The target was a DUF123 domain-containing protein from the Chlorobiaceae, and the sequence used may represent a single domain of it.

Target sequence: MQFRAMQYTIFGQNSRQGSYILLINLDRAIKVAFGKFRKSEPLELQPSHYLYVGSALGSAKGRFPLASRLLRHASRSDSKPPHAIRSALLELFMSWGYRAPASRGDKKLHWHIDFLLDREEAELAHVFIFPGAERIEARLAATLAAMPETTPVADRLGAQDAAAGTHLFRIDKLEPLLPCLEKAMPDLIRQG

Its binding site comprised the N-terminal segment, much of which formed a β-strand, and parts of the neighboring helices. The starting design was a minibinder of 75 residues.

Starting sequence: MKERILLKSFTLRRKGKLFDVKIYKEDDGDDIYLFLRAESKIGNIINVIPIEVKIPKKDEDKIEEVIKEMIKEFE

In silico complex, binder last:
Amino acid sequence: MQFRAMQYTIFGQNSRQGSYILLINLDRAIKVAFGKFRKSEPLELQPSHYLYVGSALGSAKGRFPLASRLLRHASRSDSKPPHAIRSALLELFMSWGYRAPASRGDKKLHWHIDFLLDREEAELAHVFIFPGAERIEARLAATLAAMPETTPVADRLGAQDAAAGTHLFRIDKLEPLLPCLEKAMPDLIRQG
Amino acid sequence: MKERILLKSFTLRRKGKLFDVKIYKEDDGDDIYLFLRAESKIGNIINVIPIEVKIPKKDEDKIEEVIKEMIKEFE
């Protein structure tokens, strides 16, 4: 009997834009070149859990950047099966008014995290969603960096325009993660 | 897309949190899909845990047994 267990957590009210944390389970050691990061040097990742911080902001009419981005992260290229959580995320965003586009072409890898998420050894285990227009990505990354259980994977990996540091971490113990985020929620979400 | 039918609705406590649990069935003629959706809402924080199981149509009489295993997996 096969069970598909995955989770998502929403901090706040629905919105077409927001920030997010991806908890990624890696079940084997792999080598990944993150696009052109460090001249395409492959990084060896050990079996563990990894955290990625990202955002999908923008209020252009007719756009739903949060859904588009997270559903893209939950997809894989080359006809590989999507991440198991994708169907649950689609249901969530449709309930927020998302309309899936007609059939799309294959996923084209673009973001650094795409190169990890495209691997079949990597699975999205938990998606933490922070709906809203506030730009909190750097503050989320700082919150994760302050946890004793996290270790940056490489300096500045995944940091697009962030002034400080790394947006991809390894986490050694999962139990403190959700309580840490729950405790930090008022400090991370500003009234907007 | 097949119609989902609600089979069960109840609450469970898991790790100090109260979850509202709903279990649905979807039948595509060849297979039966069972969906467990557990939701916890505390203030403005919503945590959702979905579990999906597929069983062959011929095993339809085992649905209650499979549901019990899904609940055990959630707990």

Strand 4 of the binder ran alongside the target strand, forming backbone hydrogen bonds with target Tyr8, Ile10 and, from the preceding loop, Gly12. The end of strand 4 and helix 1 gathered around target Met1 and Phe3, while binder Arg4 and Lys17 formed salt bridges with target Glu91 and Glu182, respectively. All structures and binding effects were computed rather than measured.

## Step 1: Position 70

Replacing methionine 70 with aspartate was predicted to leave the target far more weakly held. In helix 1, the methionine had rested against target Phe3, whereas the aspartate only grazed Phe3 and Met1, and binder Glu69 also lost its contact with Phe3. A short, charged side chain was probably a poor partner for the aromatic ring. The starting design remained the current lead.

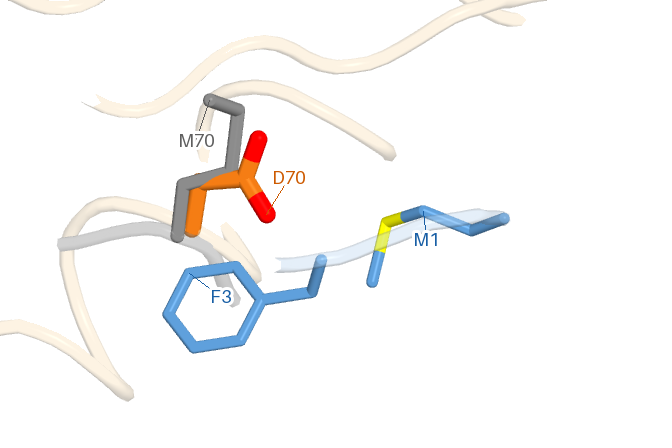
Methionine 70 to aspartate beside target Met1 and Phe3, with the old side chain in gray, the new one in orange and target residues in blue. In every panel, a dashed line is a polar contact in that particular model; the text counts only contacts that most of the models share.

## Step 2: Position 46

Binding was modelled for isoleucine 46 to tryptophan, which hurt it severely. The isoleucine, in strand 4, had shared a backbone hydrogen bond with target Ile10, but the variant could not be placed reliably on the target. The bulky indole may have interfered with the pairing of the strands.

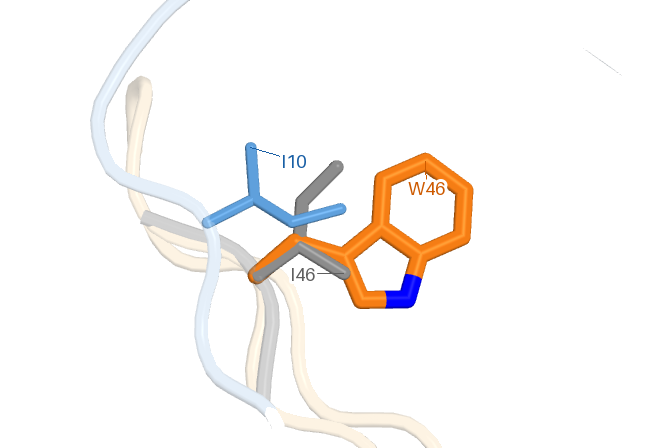
Isoleucine 46 to tryptophan near target Ile10, with the variant laid onto the earlier pose.

## Step 3: Positions 69 and 70

Glutamate 69 to aspartate and methionine 70 to glutamine, both within helix 1, strongly disfavored predicted binding. Both original residues had touched target Phe3, and the glutamate had also reached Met1. The new binding geometry was uncertain. Shortening one side chain and making the other polar plausibly reduced the nonpolar cover of Phe3, although their effects could not be separated.

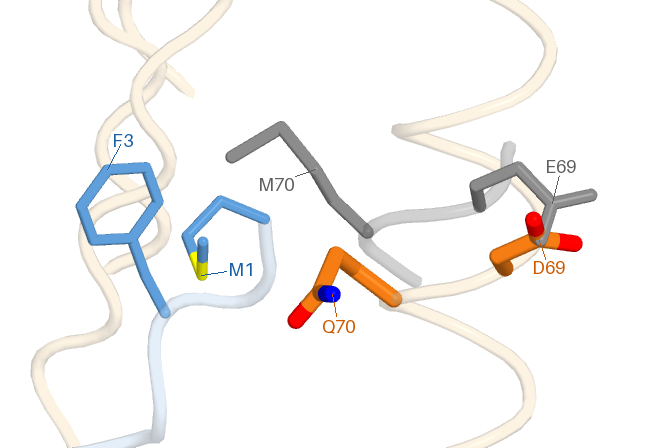
Glutamate 69 to aspartate and methionine 70 to glutamine beside target Met1 and Phe3.

## Step 4: Position 45

In the isoleucine 45 to threonine variant, the computed interaction was greatly weakened. From strand 4, the isoleucine had lain against both target Phe11 and Glu182, whereas threonine retained only Phe11. The larger, nonpolar side chain appeared better able to span the target's strand and the adjacent helix.

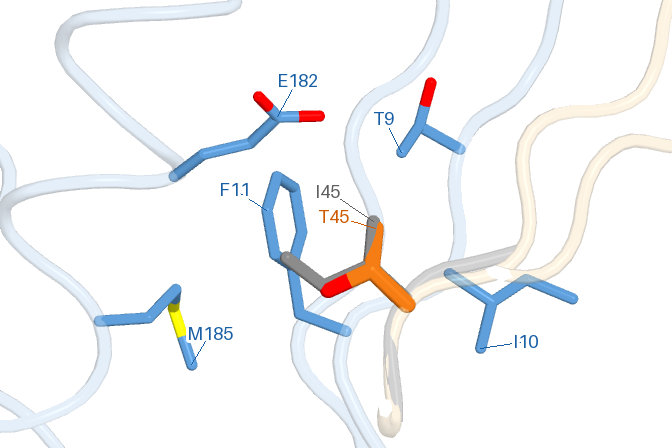
Isoleucine 45 to threonine among target residues including Phe11, Glu182 and Met185.

## Step 5: Positions 17 and 69

Were lysine 17 to phenylalanine and glutamate 69 to tryptophan adopted, the target was expected to be held much more weakly. Phenylalanine could not supply the salt bridge from strand 2 to target Glu182, and tryptophan may have crowded target Met1 and Phe3. No dependable pose emerged, and either replacement could have been responsible.

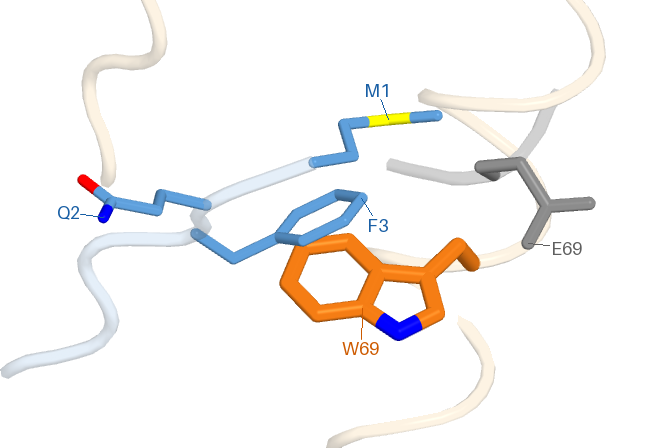
Glutamate 69 to tryptophan near target Met1, Gln2 and Phe3, superimposed on the earlier pose.

## Step 6: Position 48

Binding was evaluated for valine 48 to isoleucine, which was predicted to hurt it greatly. The valine, midway along strand 4, had both paired with the backbone of target Tyr8 and nestled against that residue. The variant had no well-defined placement, suggesting that there was little room for even one additional carbon.

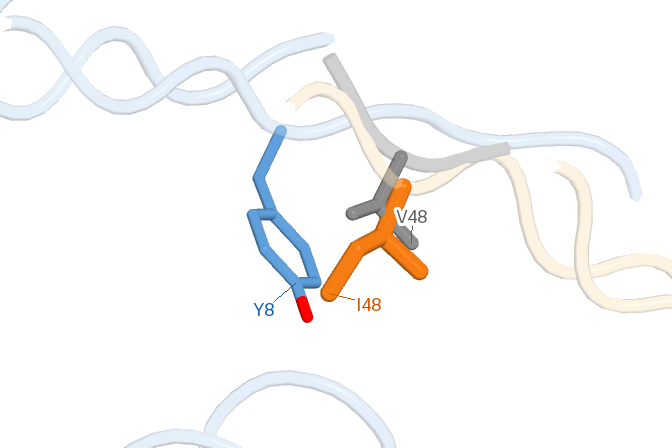
Valine 48 to isoleucine beside target Tyr8, overlaid on the earlier pose.

## Step 7: Positions 1 and 46

Methionine 1 to leucine and isoleucine 46 to threonine in the binder together favored predicted binding. Neither residue at loop position 1 made a lasting target contact. Thr46 kept the backbone hydrogen bond to target Ile10, while binder Asn47 lost its bond to the backbone of target Tyr8. Threonine, being β-branched like isoleucine, suits a strand, but the contacts did not explain the gain or assign it to either replacement. This variant became the current lead.

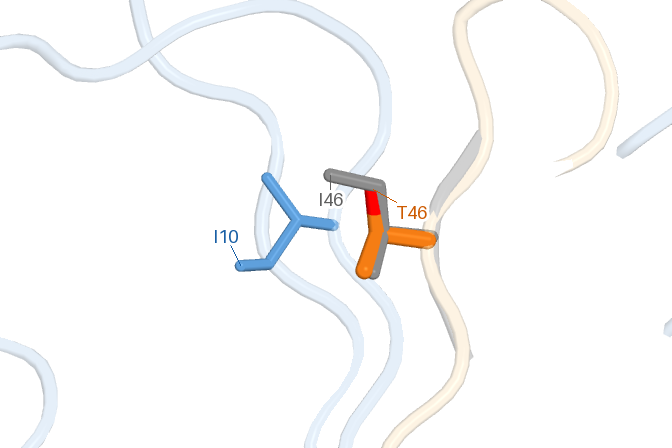
Isoleucine 46 to threonine beside target Ile10.

## Step 8: Positions 51 and 53

In the variant combining isoleucine 51 to valine with valine 53 to glutamate, the modelled interaction was much weaker. In strand 4 of the current lead, Ile51 had contacted target Ala5, and Val53 had met target Met1 and Phe3. The variant's pose was unreliable, but lost bulk at one position or a charge beside nonpolar residues at the other could have accounted for the decline.

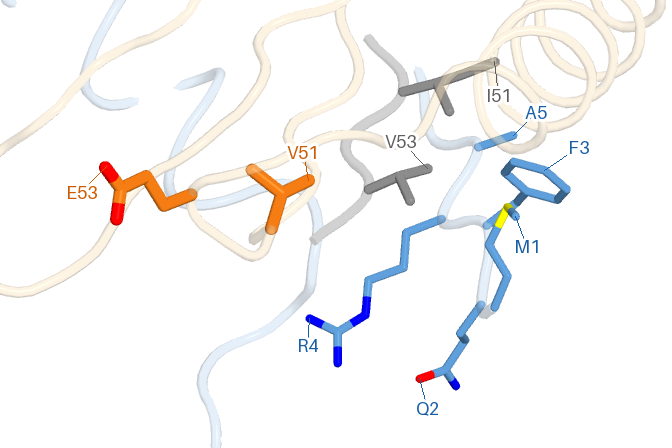
Isoleucine 51 to valine and valine 53 to glutamate along target Met1 to Ala5, laid onto the earlier pose.

## Step 9: Positions 45 and 46

Adopting isoleucine 45 to leucine and threonine 46 to histidine was predicted to loosen the hold on the target drastically. Binder Ile45 had lain against target Phe11 and Glu182, and Thr46 had paired with target Ile10. No trustworthy arrangement was found for the variant. Removing consecutive β-branched residues may have destabilized the start of strand 4 or altered its fit.

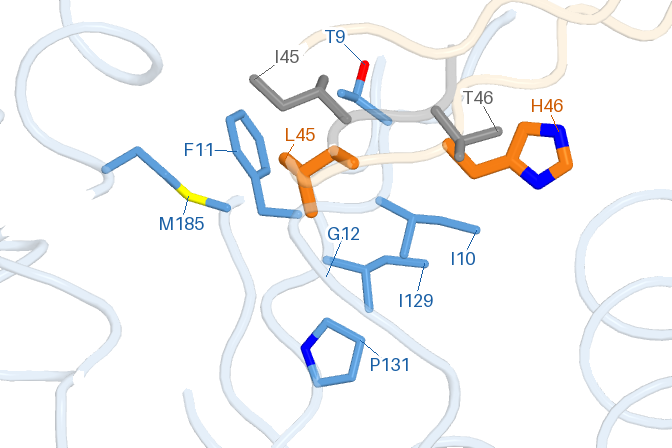
Isoleucine 45 to leucine and threonine 46 to histidine near target Ile10, Phe11 and Met185, superimposed on the earlier pose.

## Step 10: Position 52

Binding was computed for glutamate 52 to isoleucine, which hurt it badly. In the current lead, this strand 4 glutamate had formed a hydrogen bond with target Ser87. An isoleucine side chain cannot do so, but the variant's placement was too uncertain to establish the cause of so large a decline.

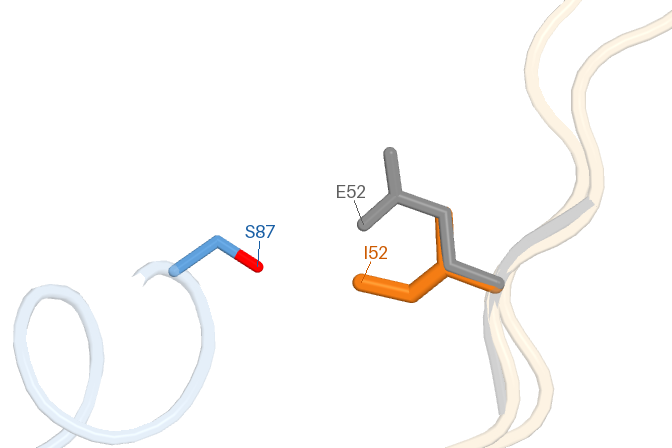
Glutamate 52 to isoleucine near target Ser87, overlaid on the earlier pose.

## Step 11: Positions 45 and 70

Isoleucine 45 to lysine and methionine 70 to histidine, within the binding region, strongly disfavored binding in the prediction. The original side chains had covered target Phe11 and Phe3, respectively, and the new contacts could not be determined with confidence. As in earlier steps, polar residues seemed ill suited to these aromatic patches, though neither replacement was tested alone.

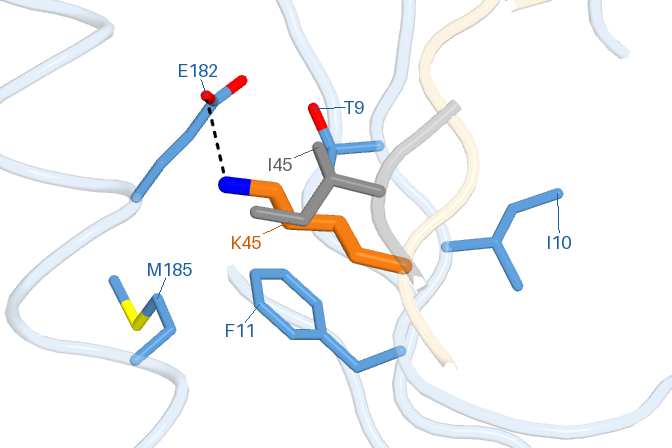
Isoleucine 45 to lysine among target residues including Phe11, Glu182 and Met185.

## Step 12: Positions 4 and 37

In the variant with arginine 4 to valine and arginine 37 to leucine, the predicted interaction was weakened. Binder loop position 4 lost its salt bridge to target Glu91 and made no stable contact in its place. Position 37, in strand 3, exchanged a marginal contact with target Tyr8 for one with Glu91. The lost charge pair was a plausible cause, but it was not isolated.

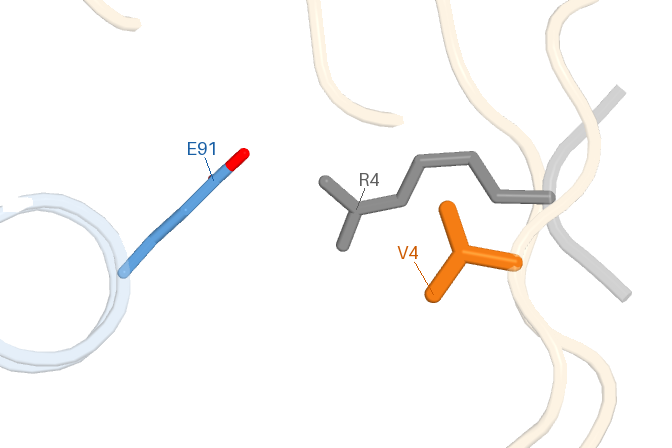
Arginine 4 to valine near target Glu91.

## Step 13: Position 52

Were glutamate 52 to lysine adopted, the target was expected to be held about equally tightly. The hydrogen bond to target Ser87 disappeared, and the lysine found no persistent partner. That bond therefore seemed dispensable, and the result with isoleucine more likely reflected its branched shape or nonpolar character. The current lead kept its glutamate.

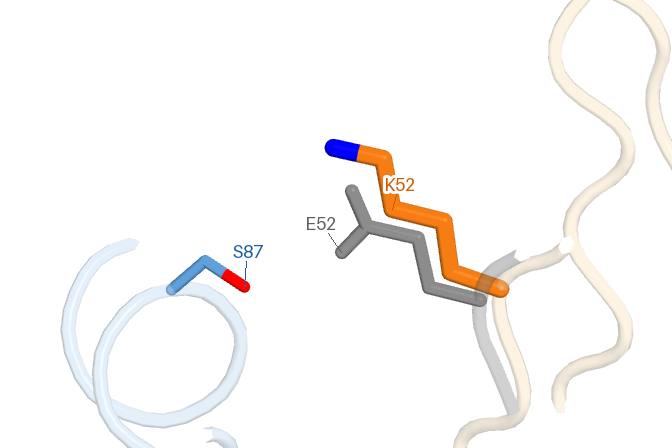
Glutamate 52 to lysine near target Ser87.

## Step 14: Position 53

Binding was modelled for valine 53 to isoleucine, which neither helped nor hurt it appreciably. Valine had touched target Met1 and Phe3, whereas isoleucine engaged only Met1. This end of strand 4 apparently accommodated a slightly larger nonpolar residue, but the replacement was not carried forward.

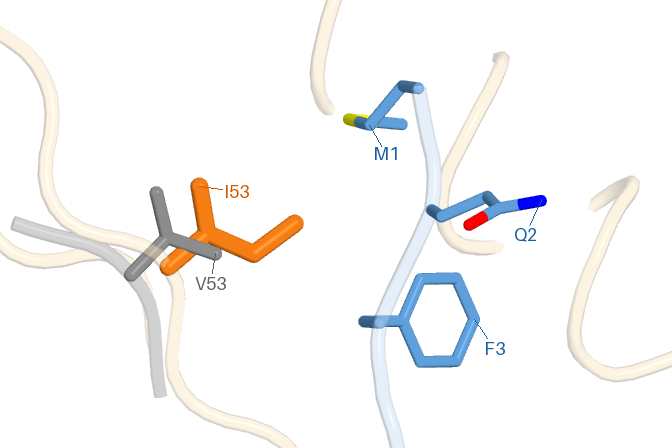
Valine 53 to isoleucine beside target Met1, Gln2 and Phe3.

## Step 15: Position 50

Proline 50 to isoleucine, within strand 4, favored predicted binding to the target. The proline had leaned on target Ala88, whereas the isoleucine settled against target Met6 and formed a backbone hydrogen bond with it. Binder Glu52 gained backbone pairing and packing with target Arg4, and binder Arg37 gained a hydrogen bond to target Tyr8. Proline lacks an amide hydrogen and disrupts β-strands, so its removal probably let the pairing extend toward the target's N-terminus. This variant became the current lead.

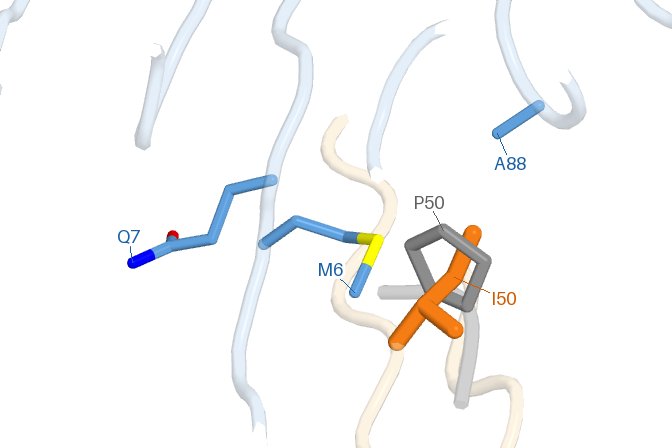
Proline 50 to isoleucine with target Met6, Gln7 and Ala88.

## Step 16: Position 69

In the glutamate 69 to arginine variant, the computed interaction was preserved. The glutamate had contacted target Phe3, and the arginine reached both Phe3 and Met1. Tolerance of the reversed charge suggested that the aliphatic portion of this side chain mattered more than its tip. The current lead was unchanged.

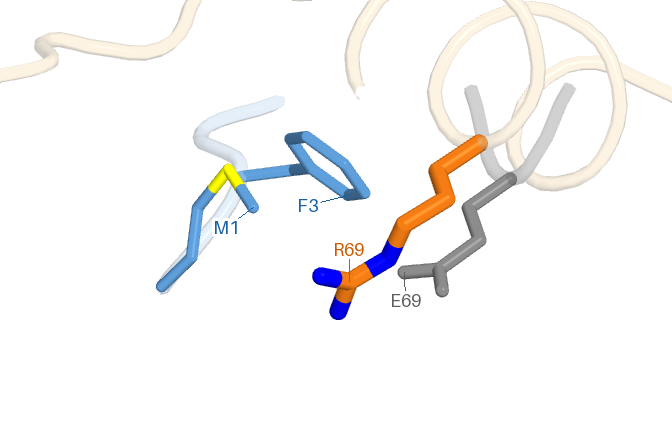
Glutamate 69 to arginine beside target Met1 and Phe3.

## Step 17: Positions 47 and 53

With asparagine 47 to arginine and valine 53 to threonine, the target was predicted to be held about as tightly as before. Position 47, in strand 4, traded a hydrogen bond to target Thr9 for one to Gln7 and also reached target Leu178. Binder Thr53 kept target Phe3, lost Met1 and bonded to the backbone of Gln2. Gains and losses may have balanced, and neither replacement was retained.

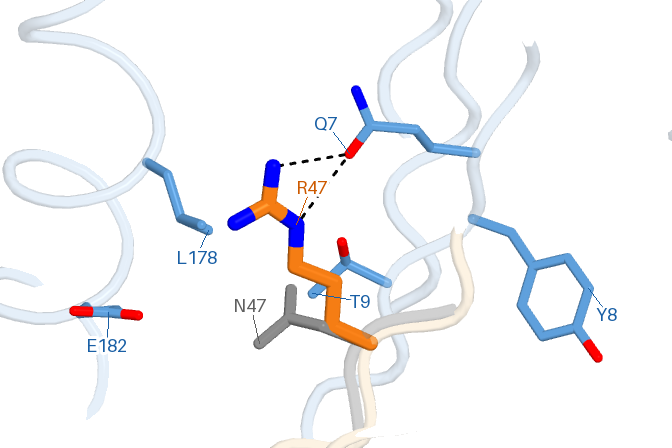
Asparagine 47 to arginine among target residues including Gln7, Thr9 and Leu178.

## The resulting design and its interface

The best design was that of step 15, carrying methionine 1 to leucine, isoleucine 46 to threonine and proline 50 to isoleucine. It was predicted to bind far better than the starting design, and its interface was modelled with confidence.

Final sequence: LKERILLKSFTLRRKGKLFDVKIYKEDDGDDIYLFLRAESKIGNITNVIIIEVKIPKKDEDKIEEVIKEMIKEFE

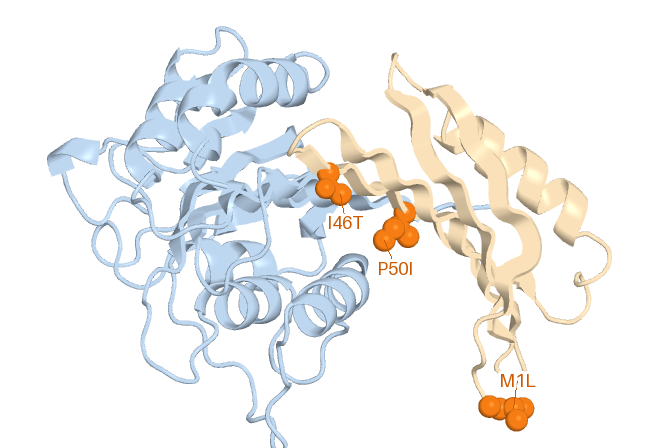
The final complex, with the target in pale blue, the binder in pale orange and side chains differing from the start as orange spheres.

The predictions favored an uninterrupted binder strand, in which positions 44, 46, 48, 50 and 52 paired with the backbone of target Gly12, Ile10, Tyr8, Met6 and Arg4. β-Branched residues suited it, with isoleucine at 45 against target Phe11, threonine at 46, valine at 48 and isoleucine at 50. Around target Met1 and Phe3, the models favored binder Ile51 and Met70, a long side chain of either charge at 69, and an uncharged β-branched residue at 53. Binder Arg4 and Lys17 appeared worth keeping opposite target Glu91 and Glu182, although neither was altered alone.

The predictions argued against proline at binder position 50, added bulk at 46 or 48, isoleucine at 52, and polar or charged side chains at 45 and 70, where the binder met the target's phenylalanines.